# A nanobody against a helical patch of a response regulator

The surface this nanobody covers is a largely hydrophobic stretch of helix, with neighbouring loops and charged side chains around its edge. It belongs to the target, a response regulator transcription factor from a Dehalococcoidia bacterium.

Target sequence, possibly one domain of the protein: MRKSPLILVADDEEPLLRLLKVSLGLEGYDVVTASNGEKAVQAFEGSDPDLAILDIGMPVVDGFGVLKAIREQSTIPVIMLTAMDESSHLERALAGGADDFMTKPFDRIELMARVRAKLRRNGSHHRKQLAESRSRTTGH

Starting nanobody: QVQLQESGGGLVQPGGSLRLSCAASGDVSSIQLMGWYRQSPGKQRELVATIVLGVPTDHVYSVKGRFTISRENAKNAWYLQMNSLKPEDTGVYYCHAFTWSLKSSWGQGTQVTVSS

Here is the predicted structure of the unmutated complex.
Amino acid sequence: MRKSPLILVADDEEPLLRLLKVSLGLEGYDVVTASNGEKAVQAFEGSDPDLAILDIGMPVVDGFGVLKAIREQSTIPVIMLTAMDESSHLERALAGGADDFMTKPFDRIELMARVRAKLRRNGSHHRKQLAESRSRTTGH
Amino acid sequence: QVQLQESGGGLVQPGGSLRLSCAASGDVSSIQLMGWYRQSPGKQRELVATIVLGVPTDHVYSVKGRFTISRENAKNAWYLQMNSLKPEDTGVYYCHAFTWSLKSSWGQGTQVTVSS
């Protein structure tokens, strides 16, 4: 019997959670949402999702904290969402074991394509070879 | 920026119907999600109904089957049809828009009172 993939979405913006829940549901996925990092860890442990989409800037436990908790127990694909396009966040996400990242605002069609790609795990080797180097485009 | 204005609230008897309207202006092309929330006395604001635009078609969701959200083809107006109203539906109803910049816009609210 086939099971729809379950996706955990964690973000403190309630309308964004609803937008993503609907969008992912229309693609045929089941969705569990969390409004902060602590709830995201609880949802991960309680529902055993097949993929996680994590906002970095969540209160209580941020997205990096959630990523760490997931990686202590699991190798599921993790896509990070960030409001900041800084190389240090990208490097930290990769070093922490994230599989992909997207900046906000993002294209919903592009996000759906990345989710589909990450879930197509047919004996493939899963490598974290995201682009790491990008010159800062603005001074500090 | 998107500006929202509700209309259509009022007093209605139990079992009656009411249609709320939201008019949007400003940067309406940026809207990705539109909807209605309500705040009943002593309670937090809660979602009533929402439309998620264009993935690839609109997706309509209402928390209660007695309520139906709809929109015009353009993103400048949407409606909440409320049927079989009950006293617990009394509250202030707010229209809501969520944009590409991931920002919410809210109307000022319109009062709905279902008399017991």

On the target, P15, L16, L19, V22 and L26 form the nonpolar strip, bordered by R18 and the segment from K104 to R108. Numbering runs sequentially along each chain and follows no antibody scheme. All structures and binding effects here are computed, not measured. Each trial edits the working design, meaning the best nanobody so far.

## The CDR loops along the target helix

What happens with L102W and S104W in CDR3, where L102 rests against target L16, K104 and P105, and S104 only grazes target P15?

Predicted binding is greatly reduced, and the variant has no reliable placement on the target. Two tryptophans may be too bulky here, though their separate effects are unknown.

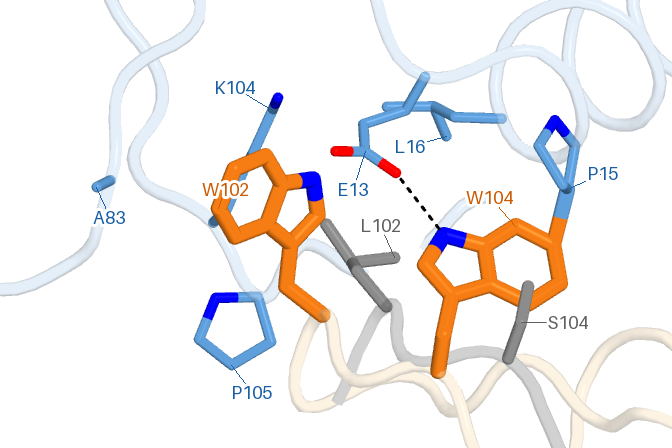
L102W and S104W near target P15, L16, K104 and P105, with old side chains gray, new ones orange and target residues blue. Throughout, dashed lines are the polar contacts of just the one model drawn; the text counts only contacts that most of the models share.

How do L33F in CDR1 and L53F and H59N in CDR2 fare, given that L33 contacts target L19, L53 brushes target R108, and H59 lies against target V22 and L26?

This is a far poorer predicted binder, with no trustworthy arrangement of the complex. The rings might crowd the helix, or asparagine might fall short of the surface that histidine covers.

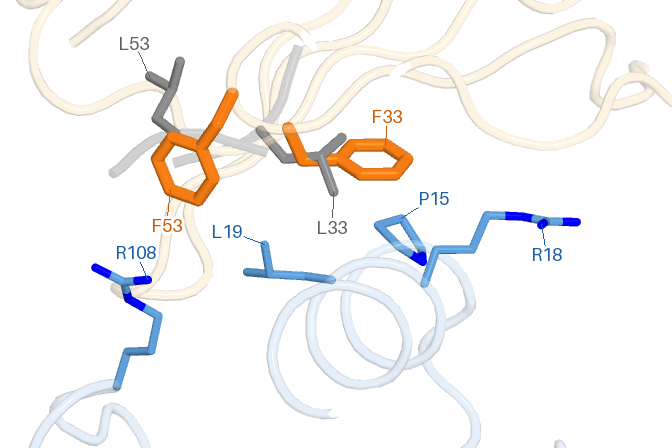
L33F and L53F beside target P15, R18, L19 and R108.

In CDR3, F98 sits on target P15 and L16, L102 on target L16, K104 and P105, and S104 just reaches target P15. What do F98H, L102K and S104N do?

Together they are predicted to be highly deleterious, and the new contacts cannot be established. Polar side chains probably cover this nonpolar patch poorly, and the added lysine could also be repelled by target K104.

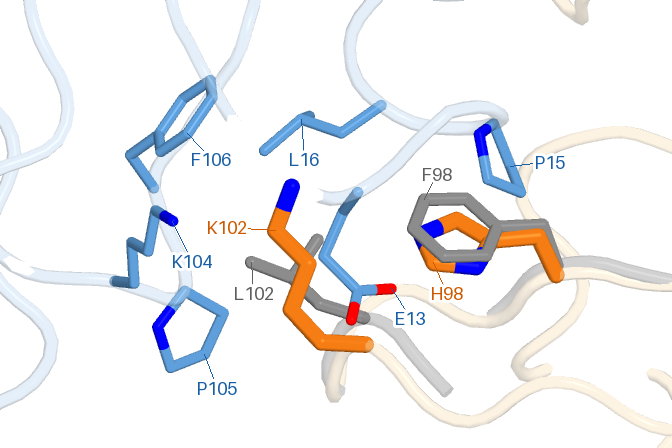
L102K and F98H, overlaid on the working design's pose, near target P15, L16, K104 and P105.

What follows from V28I, at a CDR1 position with no consistent target contact, and L53N, where leucine lightly meets target R108?

Predicted affinity falls. N53 makes a hydrogen bond to target R108, but the nanobody's H59 loses its contacts with target V22 and L26. An exposed hydrogen bond competes with water and may not repay the lost packing.

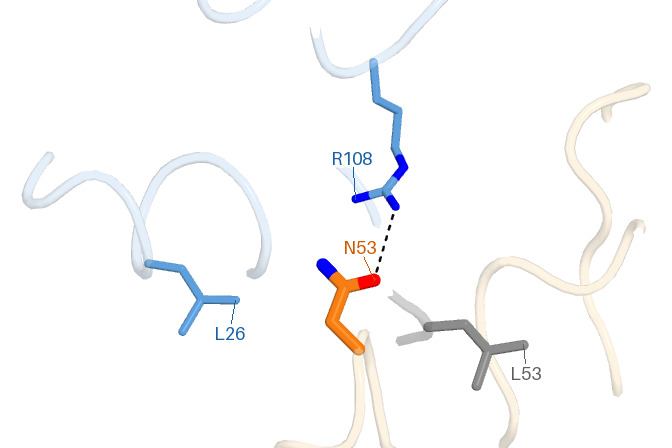
L53N with target L26 and R108.

Q32 in CDR1 hydrogen-bonds to target R108, L33 leans on target L19, and L102 meets target L16, K104 and P105. What comes of Q32L, L33W and L102V?

The set is predicted to be severely damaging, leaving the binding geometry unresolved. All the replacements are hydrophobic, which suggests that side-chain shape matters as well as greasiness.

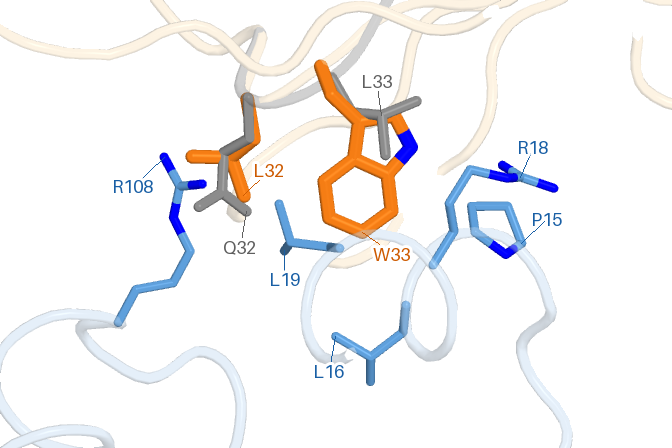
L33W and Q32L, superimposed on the working design's pose, with target L16, R18, L19 and R108.

What about V55I and H96G, when V55 in CDR2 touches target S23 and H96 in CDR3 lies against target P15?

Predicted affinity falls steeply, and no dependable complex emerges. Glycine has no side chain to lay against the proline, while isoleucine adds bulk near the helix. Either could be responsible.

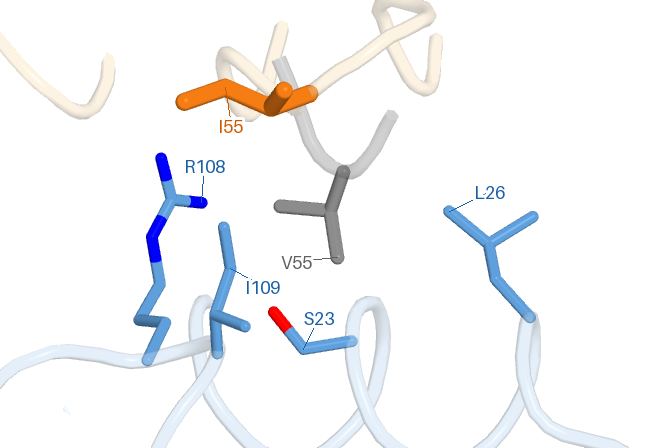
V55I, placed on the working design's pose, near target S23, L26 and R108.

## CDR3 and the patch around target P15 and L16

How does CDR3 respond to F98W, L102F and S104Y, which enlarge the ring on target P15 and L16, the leucine on target L16, K104 and P105, and the serine skimming target P15?

The variant is a much poorer predicted binder whose position on the target is uncertain. There may be too little room for so much aromatic bulk at once.

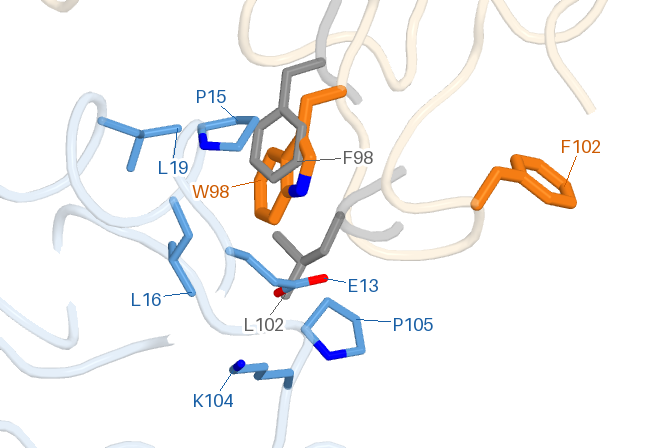
F98W and L102F among target P15, L16, L19, K104 and P105.

What does F98L do alone, replacing the ring that covers target P15 and L16?

Predicted binding is sharply reduced, with no convincing docked arrangement. Here the effect belongs to a single edit. Leucine is still hydrophobic, so the broad, flat shape of phenylalanine is probably what suits this spot.

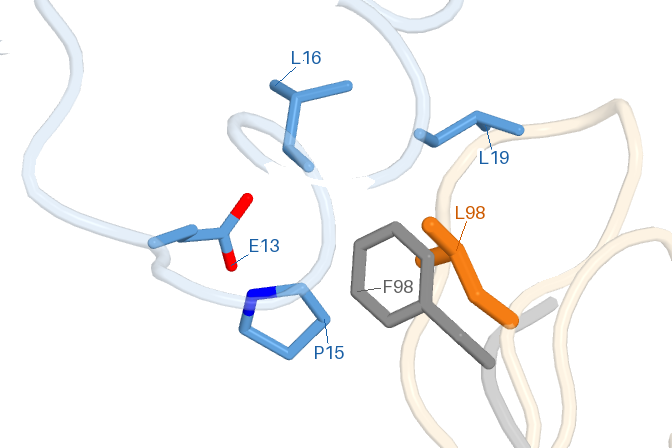
F98L beside target E13, P15, L16 and L19.

L53 grazes target R108, H96 contacts target P15, and F98 covers target P15 and L16. What is the effect of L53K, H96M and F98G?

Predicted binding is reduced, though less drastically than with F98L. M96 keeps the contact with target P15, while K53 and G98 make no lasting contact. Elsewhere, the nanobody's W100 settles onto target L16 and L19 and its Y37 onto target E14, but H59 leaves target L26 and L102 leaves target P105. W100 may partly substitute for the missing ring.

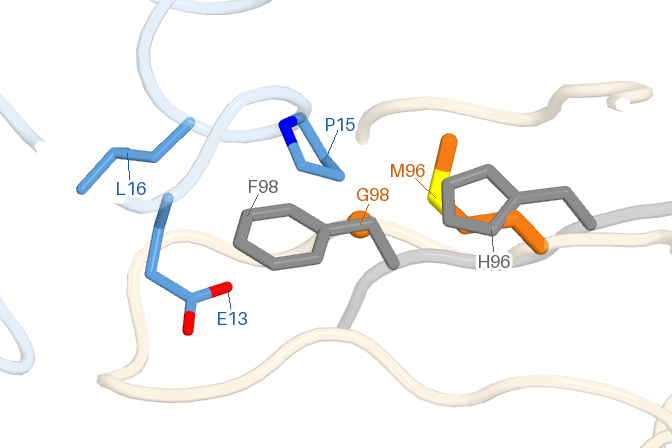
F98G and H96M near target E13, P15 and L16.

## The helix from target R18 to S23

What results from V52D, V55I and L102Q, where V52 in CDR2 meets target V22, V55 meets target S23, and L102 lies on target L16, K104 and P105?

The combination is predicted to be strongly deleterious, and its contacts cannot be read reliably. Burying aspartate or glutamine against nonpolar side chains probably costs favorable interactions with water. The starting nanobody remains the working design.

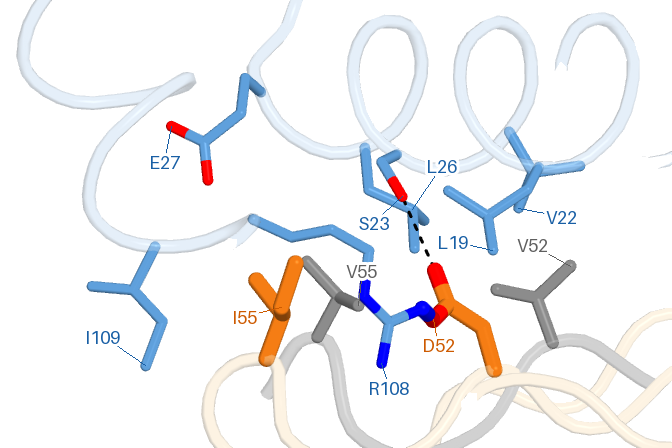
V52D and V55I with target L19, V22, S23 and L26.

How do Q32G and M34L fare in CDR1, where Q32 hydrogen-bonds to target R108 and M34 has no regular target contact?

Predicted binding is improved, and both edits enter the working design. G32 gives up the hydrogen bond and only brushes target L19, and L34 stays out of steady contact. However, the nanobody's F98 and W100 both gain contact with target L19. A reshaped CDR1 may let these rings approach the helix, though neither edit can be credited alone.

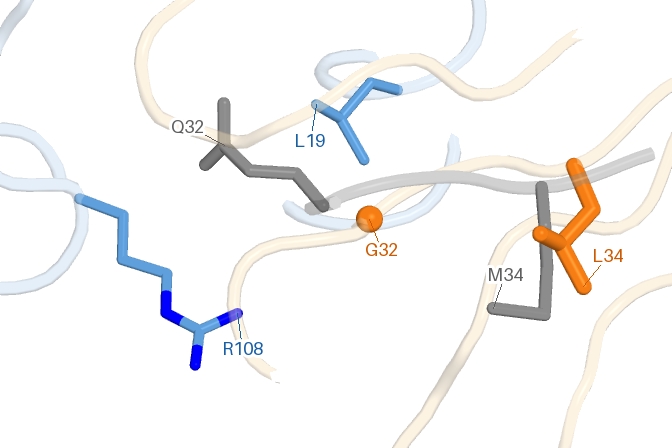
Q32G and M34L with target L19 and R108.

What happens when T50Y replaces the CDR2 threonine lying against target R18?

The edit is predicted to be advantageous and is carried forward. Y50 still contacts target R18. The framework's Y37 hydrogen-bonds to that arginine and L47 rests against it, recovering contacts seen at the start, while L33 loses a contact with target P15. Tyrosine plausibly gives the long arginine side chain a broader surface to lie on.

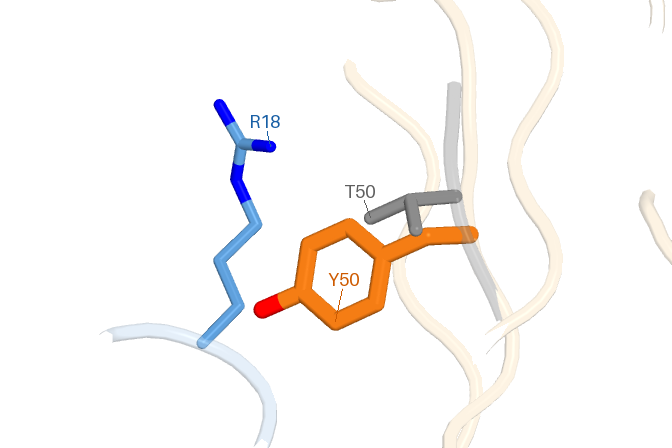
T50Y next to target R18.

S30 in CDR1 has no persistent target contact, L33 now touches target R18 and L19, and Y50 lies on target R18. What do S30N, L33P and Y50E bring?

Predicted affinity rises, and the working design takes all three. E50 lies against target R18 and forms a salt bridge with it, P33 stays on target L19, and N30 just reaches target R108. The nanobody's L53 gains contact with target L19, V22 and S23, while H59 leaves target V22 and W100 leaves target L20. Charge pairing and a stiffer CDR1 are both plausible causes, which this trial cannot separate.

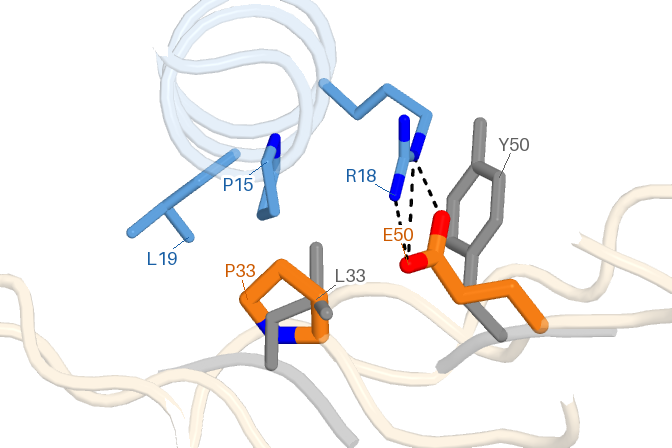
L33P and Y50E near target P15, R18 and L19.

## The side chains around target L19

What do P33K and V52I do, with P33 resting on target L19 and V52 on target L19 and V22?

The pair is predicted to be very damaging and is dropped. No credible binding mode is found. Lysine would remove proline's constraint and put a positive charge near target R18, and isoleucine may overfill a close fit.

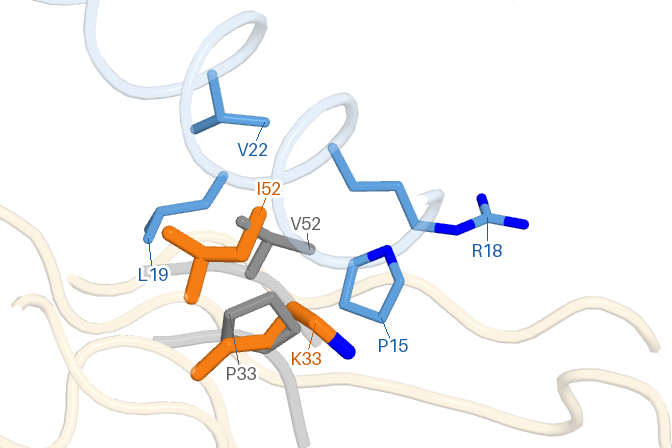
V52I and P33K beside target R18, L19 and V22.

How does F98V fare, now that F98 spans target E13, P15, L16 and L19?

Predicted affinity falls a long way, so phenylalanine stays. V98 has no stable target contact, the nanobody's Y37 and L47 lose their hold on target R18, and H96 parts from target P15. As with F98L, a smaller hydrophobic residue seems unable to replace the ring, which may also help seat its neighbours.

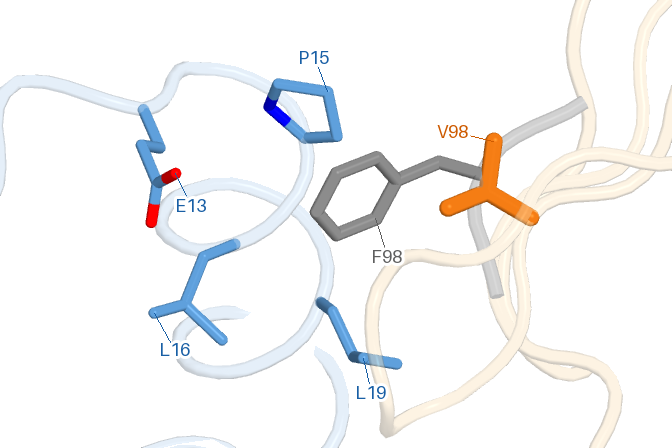
F98V with target E13, P15, L16 and L19.

## The whole interface

The best design overall carries S30N, Q32G, L33P, M34L and T50E, with position 50 reached by way of tyrosine. It is a far better predicted binder than the starting nanobody, and its interface is modelled with confidence.

Its sequence: QVQLQESGGGLVQPGGSLRLSCAASGDVSNIGPLGWYRQSPGKQRELVAEIVLGVPTDHVYSVKGRFTISRENAKNAWYLQMNSLKPEDTGVYYCHAFTWSLKSSWGQGTQVTVSS

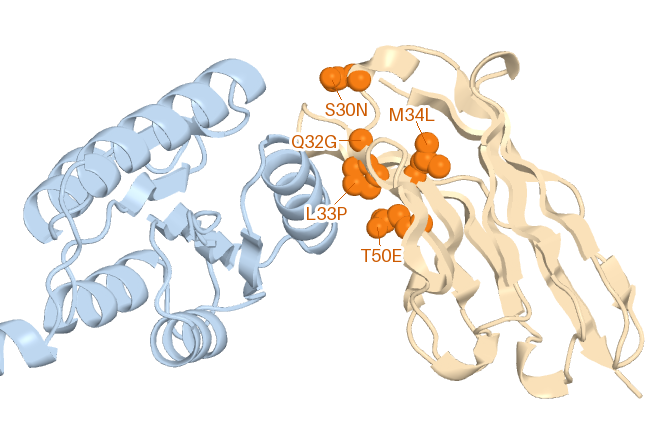
The final complex, with the target pale blue, the nanobody pale orange and side chains that differ from the start as orange spheres.

What does this target want from a binder?

The predictions favor a closely fitted hydrophobic cover for its helix. The clearest case is phenylalanine at nanobody position 98, over target P15, L16 and L19. Beside it, H96 covers target P15, L102 meets target L16, K104 and P105, and W100 spans target L19, S23, F106 and R108. The nanobody's nonpolar P33, V52, L53 and V55 continue the cover from target L19 to L26.

At target R18, the predictions favor tyrosine over threonine at nanobody position 50, and the best design places glutamate there, supported by Y37 and L47. That glutamate, like G32 and P33, is favored as part of a set of edits. A hydrogen bond to target R108 appears dispensable.

The predictions argue against smaller aliphatic residues at position 98. They also disfavor combinations that put large aromatics at 33 or 102, polar or charged groups at 52 or 102, or lysine at 33.